An arginine near the N-terminus of the target, a DUF433 domain-containing protein, sat at the heart of this binding site. The starting antibody Fv surrounded it with a tryptophan, a tyrosine and a leucine, and met its charge with a glutamate. Every structure here was computed, and every gain, loss or tie was a calculated estimate rather than a measurement.

The target: MKFRRITINPNQMGGVPCIRSLRIPVATIVGMFADGMSEAEILEAYPDLEKADIEEALRYATVALQEQELPLVME

The starting antibody: VH: QVQLQESGAGLVKPSETLSLTCGVAGGSLIDIWFSWIRQPPGKGLEWIGEINTLGRTDYNPSLKSRVTISVDTSKSQFSLKLSSVTAADTAVYYCARGDLLPDSGYHMDYWGQGTLVTVSS VL: DIQMTQSPSILSASVGDRVTITCRASQSIRKYLAWYQQKPGKAPTLVIYDATKLQSGVPSRFSGTESGTEFTLTISSLQPDDFATYYCQQSYGDSLTFGQGTKLEIK

The two are predicted to dock like this:
Amino acid sequence: MKFRRITINPNQMGGVPCIRSLRIPVATIVGMFADGMSEAEILEAYPDLEKADIEEALRYATVALQEQELPLVME
Amino acid sequence: QVQLQESGAGLVKPSETLSLTCGVAGGSLIDIWFSWIRQPPGKGLEWIGEINTLGRTDYNPSLKSRVTISVDTSKSQFSLKLSSVTAADTAVYYCARGDLLPDSGYHMDYWGQGTLVTVSS
Amino acid sequence: DIQMTQSPSILSASVGDRVTITCRASQSIRKYLAWYQQKPGKAPTLVIYDATKLQSGVPSRFSGTESGTEFTLTISSLQPDDFATYYCQQSYGDSLTFGQGTKLEIK
Repeated sequence: MKFRRITINPNQMGGVPCIRSLRIPVATIVGMFADGMSEAEILEAYPDLEKADIEEALRYATVALQEQELPLVME
Repeated sequence: QVQLQESGAGLVKPSETLSLTCGVAGGSLIDIWFSWIRQPPGKGLEWIGEINTLGRTDYNPSLKSRVTISVDTSKSQFSLKLSSVTAADTAVYYCARGDLLPDSGYHMDYWGQGTLVTVSS
Repeated sequence: DIQMTQSPSILSASVGDRVTITCRASQSIRKYLAWYQQKPGKAPTLVIYDATKLQSGVPSRFSGTESGTEFTLTISSLQPDDFATYYCQQSYGDSLTFGQGTKLEIK
């Protein structure tokens, strides 16, 4: 699966995977679910996020857990 | 209101490099992907490759060794170079824009008018 | 590489007919399927995105369905403006791939 909404930029938050240009780490999305937030609550808290961003973040995290190295594009 | 326009030479000699530029007018460049697509006369569409405004590229594996796509965000332009062309590369070349927003997987909602490039000796 | 097999290659129909064009993916592509319409001498235009969503400005007689790896484009009552070539396209894989096209012709 191609992750067009996930960016890795060494000049953005130390190069962690983030949502688009929003400076929101994928790990932050995963953490909010782990803390018991619903998708609706996350979208309300981050109005620049979209449902597709959250879906890709979770799928990206799944692939990352299945593989030791993820083929990513450095920017 | 977004407009794309292809430009470049319409005639290229065999073994030379095909070079096209797509000018983009209107719309934000944030979270945008640009594609090059070609269509040989009377045949179907073939995706050549794509680039985002951060310079990330993906290419059709069958063309990858000969293709370079680049973007110049300061000029709102992206370009295609296809090296070592043959008659099989004769086609109409389209540039297209895909937006990730709102809440979309990916699709090309704006296309240029297309430009015919003929490879002839 | 994800192959998109489109059927039929040519479809002959009359104004008012209900027509269905099918596209099958060689593997799961989830909802990442678009349908394009192309008229002779013109660039393709988007009809359906995300398998089922109608692009703005496209008549409501167009609809898309998804079932596993099989996708359909349906025109409920064919109009003269609908005679064109239709392409499906997946965007799930690393490479975007198009179906080979379906030419919708007047009977």

Numbered sequentially along each chain, that arginine was the target's Arg4. With Lys2, Arg5 and Arg20, it formed a positively charged patch on the target's loops.

The first mutant was heavy-chain R56Y/L100F/S104T. Arg56 had hydrogen-bonded to the backbone of target Phe3, Leu100 had rested against target Arg4 and Arg5, and Ser104 had made a backbone hydrogen bond to that same Arg5. Predicted binding strength seemed level with the start, which remained the working design. Tyr56 bonded to the backbone of target Ile8 and Phe100 reached target Arg20, while Thr104 lost the serine's bond. Gains and losses may have cancelled.

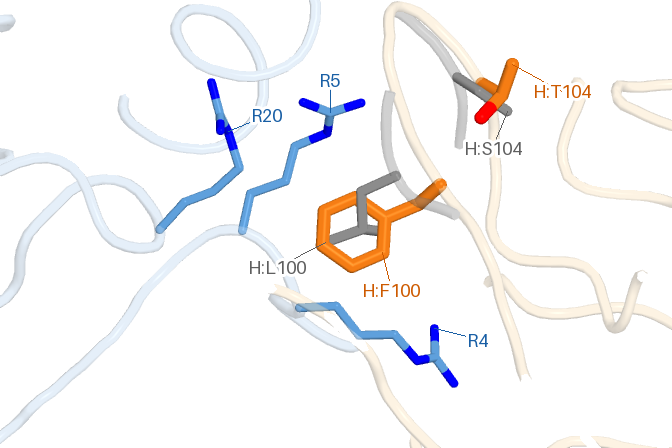
Heavy-chain L100F/S104T beside target Arg4, Arg5 and Arg20, with old side chains in gray, new ones in orange and target residues in blue. The close-ups each come from a single predicted structure, whose polar contacts are dashed; the text goes by what most predictions agree on, which may be fewer bonds.

Heavy-chain L100H/light-chain R30E changed the same leucine, along with an arginine lying against the target's like-charged Arg59. Against the target, this form was predicted to perform far worse than the working design. No reliable pose emerged. Polar histidine may be a poor partner for the hydrocarbon stems of arginines, but either mutation could have been responsible.

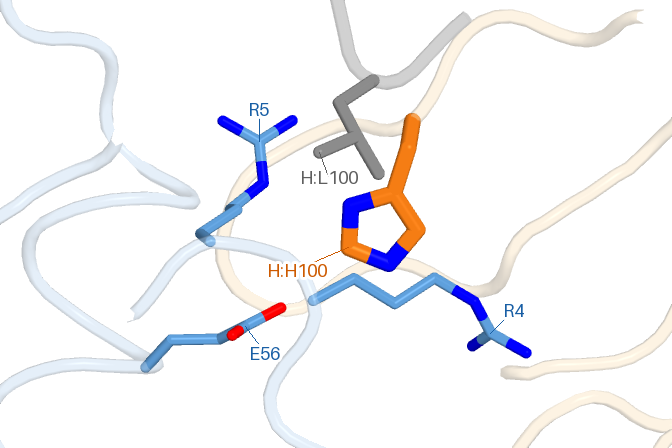
Heavy-chain L100H laid onto the earlier pose, with target Arg4, Arg5 and Glu56.

In light-chain K31I/S91Q, the lysine had made no lasting contact, while the serine's backbone had hydrogen-bonded to target Arg4. For computed binding, the pair was neither a gain nor a loss, and it was set aside. The antibody adopted a different pose, with Ile31 against target Pro47 and Gln91 grazing target Arg23, so the tie did not show that glutamine fitted the original arrangement.

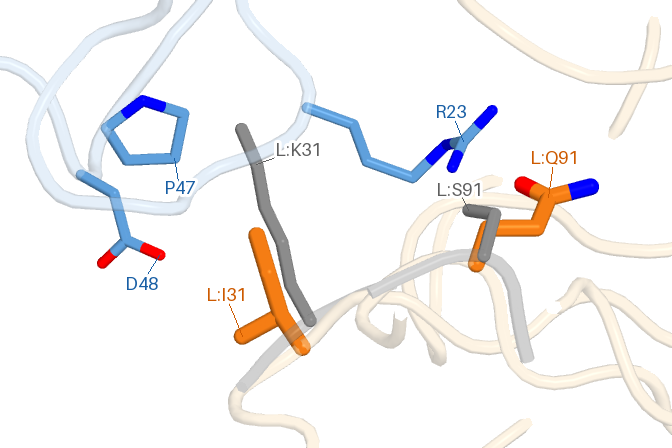
Light-chain K31I/S91Q near target Arg23, Pro47 and Asp48, with the old binder laid onto the new pose.

Heavy-chain L101K/light-chain G93S replaced a leucine touching target Arg20 and Glu50, and a glycine skimming target Lys2 and Arg4. Adding the pair was expected to make binding tighter, and it became the working design. Ser93 stayed peripheral, but the third heavy-chain binding loop, CDR-H3, adjusted. Its Lys101 and Pro102 made backbone hydrogen bonds to target Arg5 and Ala52, respectively, and its Leu100 reached target Arg20. A few other contacts dropped away. With no salt bridge from the lysine, a better-seated loop was one plausible explanation.

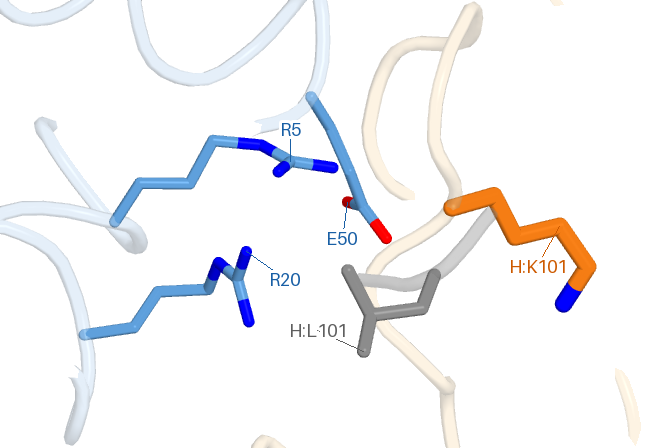
Heavy-chain L101K with target Arg5, Arg20 and Glu50.

Heavy-chain I32V/light-chain Q55E altered two residues with no consistent hold on the target. Modelled binding strength looked level with the working design, so neither was kept. The replacements also stayed out of contact, which probably explained the indifference.

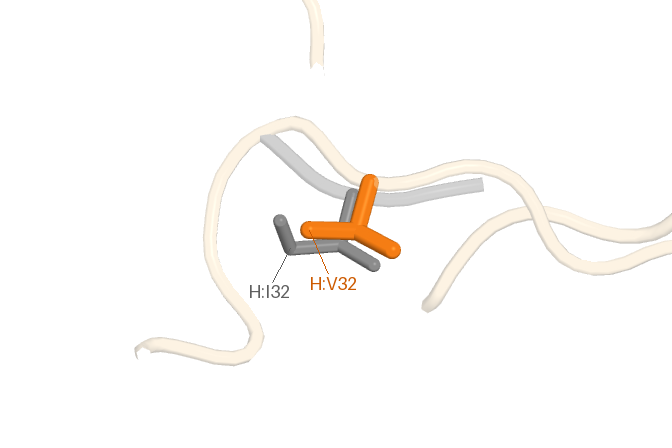
Heavy-chain I32V, with no target residue close enough to draw.

Heavy-chain F34L/D109Q likewise changed residues without steady target partners. This form performed better than the working design in the prediction and was carried forward. Neither new side chain engaged the target, but heavy-chain Asp31 gained hydrogen bonds to target Ser21. The backbone bond to target Arg5 passed from heavy-chain Lys101 to Leu100, and neighbouring Pro102 loosened its hold. The benefit was presumably indirect, through the way the loops were supported.

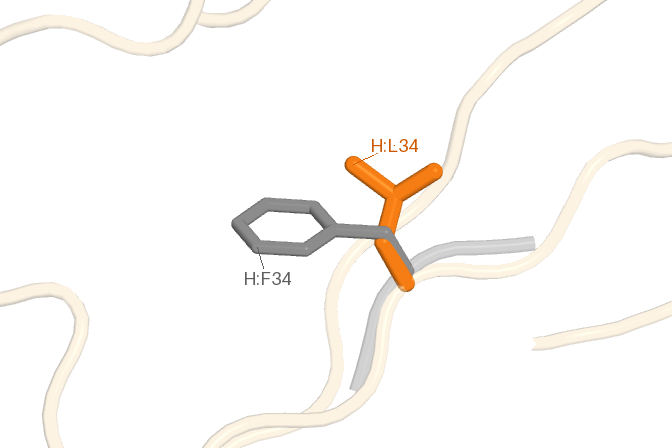
Heavy-chain F34L, with no target residue within drawing range.

Next came heavy-chain D31I/P102V with light-chain S93P. Asp31 had formed a salt bridge with target Arg20 as well as its bonds to Ser21, while the other two had made only glancing contacts. What the trio did, basically, was sharply reduce predicted binding. The complex could not be placed with confidence. Isoleucine's side chain can make neither salt bridges nor hydrogen bonds, a likely cost, although removing one proline and adding another could also have distorted the loops.

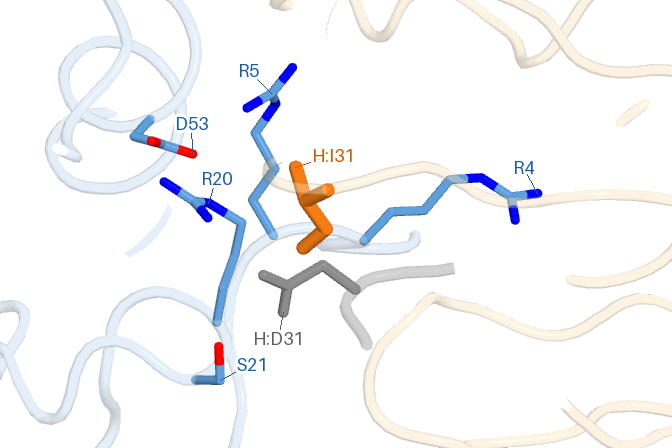
Heavy-chain D31I with target Arg4, Arg5, Arg20, Ser21 and Asp53.

Heavy-chain L54E/D58L/S104R replaced a leucine against target Thr7, an aspartate paired with target Lys2, and the serine bonded to target Arg5. For computed binding, it was a large step backward from the working design. The pose changed, leaving Glu54 and Leu58 without stable partners and Arg104 just brushing target Arg23. Losing a salt bridge and bringing an arginine toward a positive patch may both have hurt.

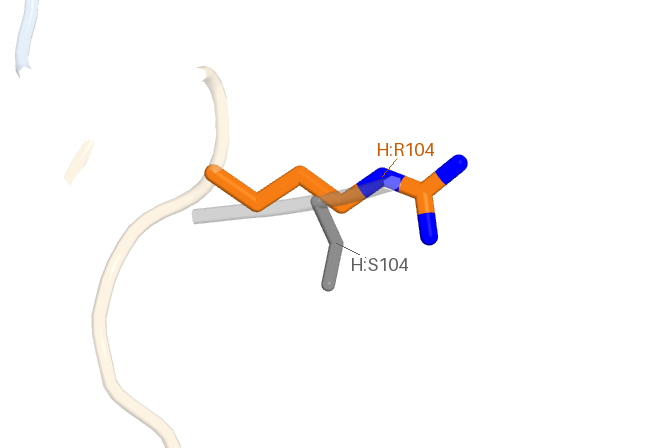
Heavy-chain S104R, with the old binder laid onto the new pose and no target residue near enough to draw.

Heavy-chain R56Q/G105P came with light-chain L96V. Arg56 had bonded to the backbone of target Phe3, Gly105 had lacked a regular contact, and Leu96 had grazed target Arg4. Adding these mutations was predicted to tighten binding, and all three joined the working design. Gln56 only skimmed target Ile6, Thr7 and Ile8, and the other two gained nothing, so the contacts did not explain the result. Less positive charge or a stiffer CDR-H3 might have helped.

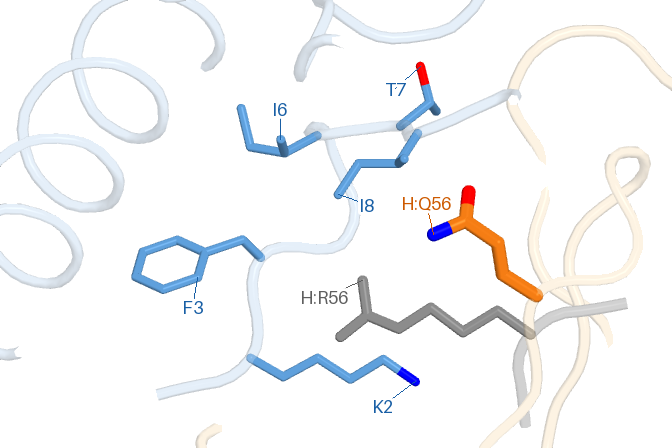
Heavy-chain R56Q with target Lys2, Phe3, Ile6, Thr7 and Ile8.

Light-chain S91I/S93M/D94S changed the serine bonded to target Arg4, the peripheral serine nearby, and an aspartate resting on target Lys2. Computed binding strength came out far lower than for the working design. There was no trustworthy pose to inspect, but extra bulk and a lost negative charge could both have suited this basic stretch poorly.

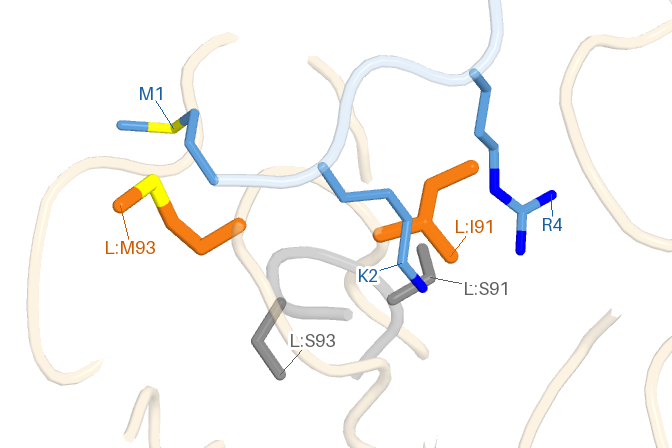
Light-chain S91I/S93M with target Met1, Lys2 and Arg4.

Heavy-chain Q56L/light-chain Y92L swapped the lightly engaged glutamine and a tyrosine that lay against target Met1 and shared a backbone hydrogen bond with target Lys2. The modelled form performed worse than the working design. Leu92 kept both interactions, while Leu56 had no persistent contact. An aromatic ring may cover methionine better than leucine does, though the loss of the polar glutamine could also have mattered.

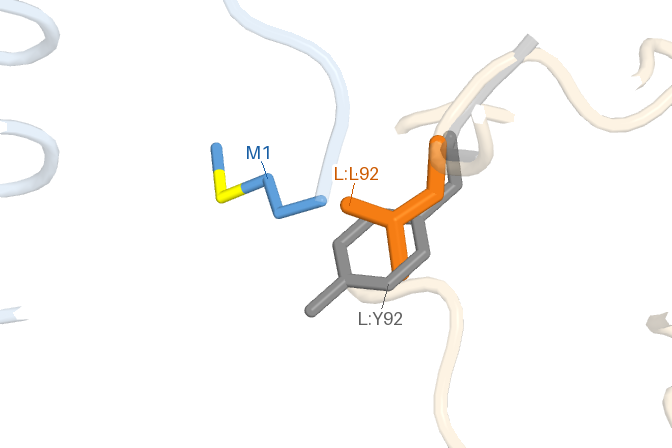
Light-chain Y92L beside target Met1.

In heavy-chain W33Q/K101Q, the tryptophan had pressed against target Lys2 and Arg4 and bonded to the latter's backbone. The lysine had by now settled against target Arg20 and Glu50. In essence, the pair cut predicted binding severely, and no dependable pose remained. The tryptophan was the likelier loss, since glutamine cannot offer a broad aromatic face to positively charged side chains.

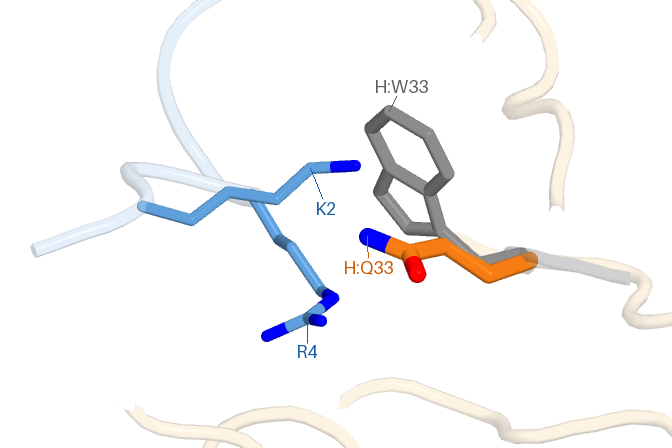
Heavy-chain W33Q laid onto the earlier pose, with target Lys2 and Arg4.

Heavy-chain E50Q/light-chain R30D altered a glutamate salt-bridged to target Lys2 and Arg4, and the arginine near target Arg59. In terms of expected binding, this was a step back from the working design. Asp30 turned a repulsion into a salt bridge with target Arg59, but Gln50 kept only a faint touch on the glutamate's partners. Charge pairing at the centre apparently counted for more than pairing at the rim.

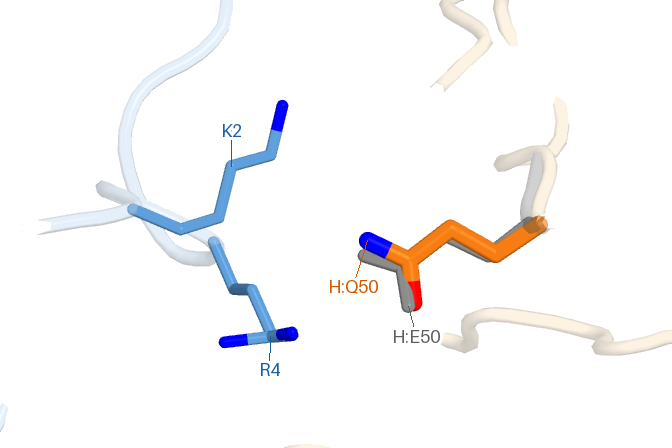
Heavy-chain E50Q with target Lys2 and Arg4.

Heavy-chain K101E/S104K reversed the charge beside target Arg20 and Glu50 and replaced the serine bonded to target Arg5. Adding the pair was expected to make binding weaker. Glu101 made a backbone bond to target Arg5, but Lys104 found no steady partner, and heavy-chain Leu100 and Asp103 lost backbone bonds. A long, positive side chain at position 104 may have unsettled the loop.

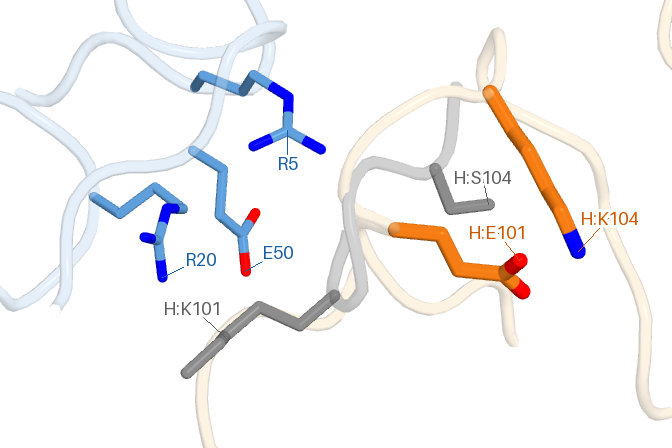
Heavy-chain K101E/S104K with target Arg5, Arg20 and Glu50.

Heavy-chain D31L/light-chain Y32V changed the aspartate holding target Arg20 and Ser21, and a tyrosine against target Met1. Predicted binding strength fell far below that of the working design, and the pose was too uncertain to read. As with D31I, a hydrophobic side chain could not supply the aspartate's polar bonds, though the missing ring may have shared the blame.

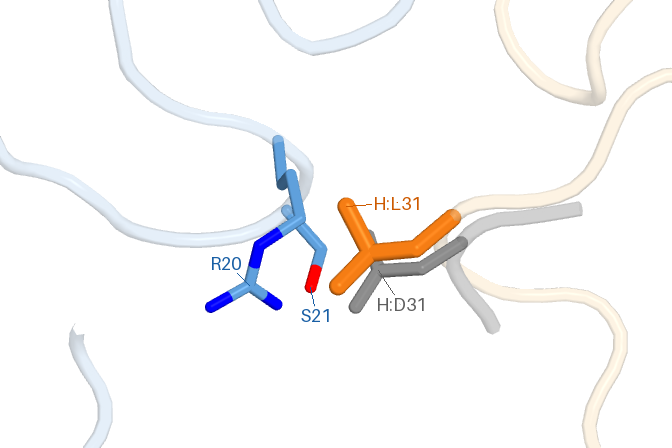
Heavy-chain D31L laid onto the earlier pose, with target Arg20 and Ser21.

Heavy-chain K101R/light-chain S91D replaced the lysine against target Arg20 and Glu50, and the serine whose backbone bonded to target Arg4. In the calculation, this form performed far worse than the working design. Yet Arg101 gained a salt bridge to target Glu50, and Asp91 gained one to target Arg4. Heavy-chain Trp33 lost its packing against target Lys2, but the contacts hardly accounted for so large a drop. New salt bridges do not always repay the cost of taking charged groups out of water.

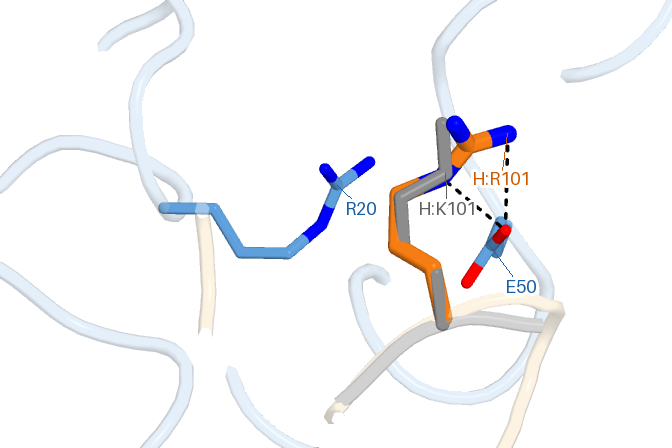
Heavy-chain K101R with target Arg20 and Glu50.

Heavy-chain T53I/L54D was combined with light-chain Y92F. Thr53 had had no regular partner, Leu54 had touched target Thr7, and Tyr92 had held target Met1 and Lys2. Basically, the trio left predicted binding as it was, and it was not adopted. Ile53 stayed uninvolved, Asp54 hydrogen-bonded to target Asn9, and Phe92 preserved the tyrosine's contacts, suggesting that the hydroxyl was dispensable.

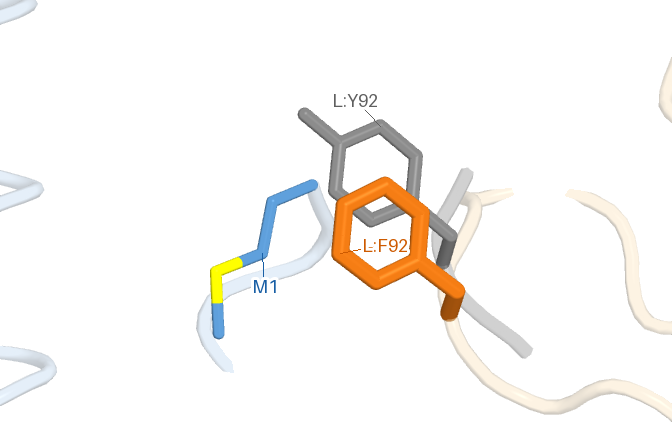
Light-chain Y92F beside target Met1.

Heavy-chain L100W/Y106W with light-chain S93Y enlarged three residues around target Arg4. Leu100 and Tyr106 had packed against it, and Ser93 had brushed it. For modelled binding, this was a long step backward from the working design. No convincing pose was found, perhaps because the larger rings overcrowded the site.

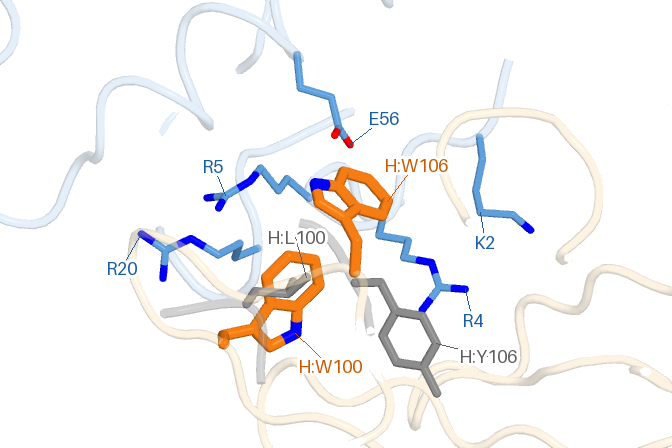
Heavy-chain L100W/Y106W with target Lys2, Arg4, Arg5, Arg20 and Glu56.

The best design overall carried heavy-chain F34L/R56Q/L101K/G105P/D109Q and light-chain G93S/L96V. It was predicted to bind far better than the start, with moderate confidence in the modelled interface.

Its sequence: VH: QVQLQESGAGLVKPSETLSLTCGVAGGSLIDIWLSWIRQPPGKGLEWIGEINTLGQTDYNPSLKSRVTISVDTSKSQFSLKLSSVTAADTAVYYCARGDLKPDSPYHMQYWGQGTLVTVSS VL: DIQMTQSPSILSASVGDRVTITCRASQSIRKYLAWYQQKPGKAPTLVIYDATKLQSGVPSRFSGTESGTEFTLTISSLQPDDFATYYCQQSYSDSVTFGQGTKLEIK

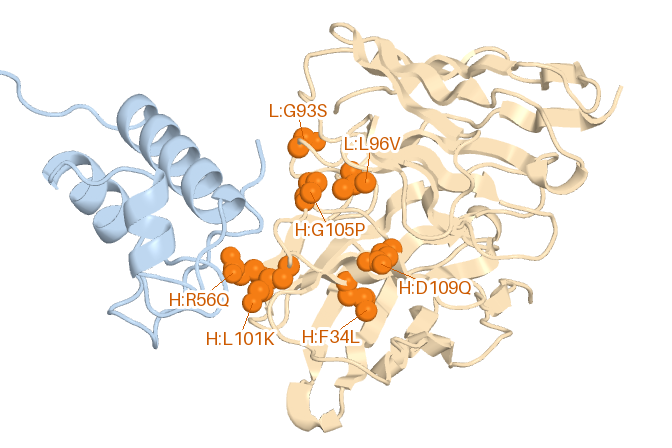
The final complex, with the target in pale blue, the binder in pale orange and side chains that differ from the start as orange spheres.

So what did this target want? The predictions favored acids facing its basic patch: heavy-chain Glu50 for target Lys2 and Arg4, heavy-chain Asp58 for target Lys2, and heavy-chain Asp31 for target Arg20 and Ser21. They favored aromatic and hydrophobic walls around target Arg4, supplied by heavy-chain Trp33, Tyr106 and Leu100. Target Met1 was well served by the rings of light-chain Tyr32 and Tyr92, with phenylalanine apparently acceptable at 92. Small serines at light-chain 91 and heavy-chain 104 suited the backbone hydrogen bonds there.

Because mutations came in groups, each position's role remained an inference. Still, the predictions argued against stripping the central acids or rings, crowding target Arg4 with several bulky residues, putting a long positive side chain at heavy-chain 104, or counting on extra salt bridges to help. They favored keeping the core contacts and adjusting the loop residues around them.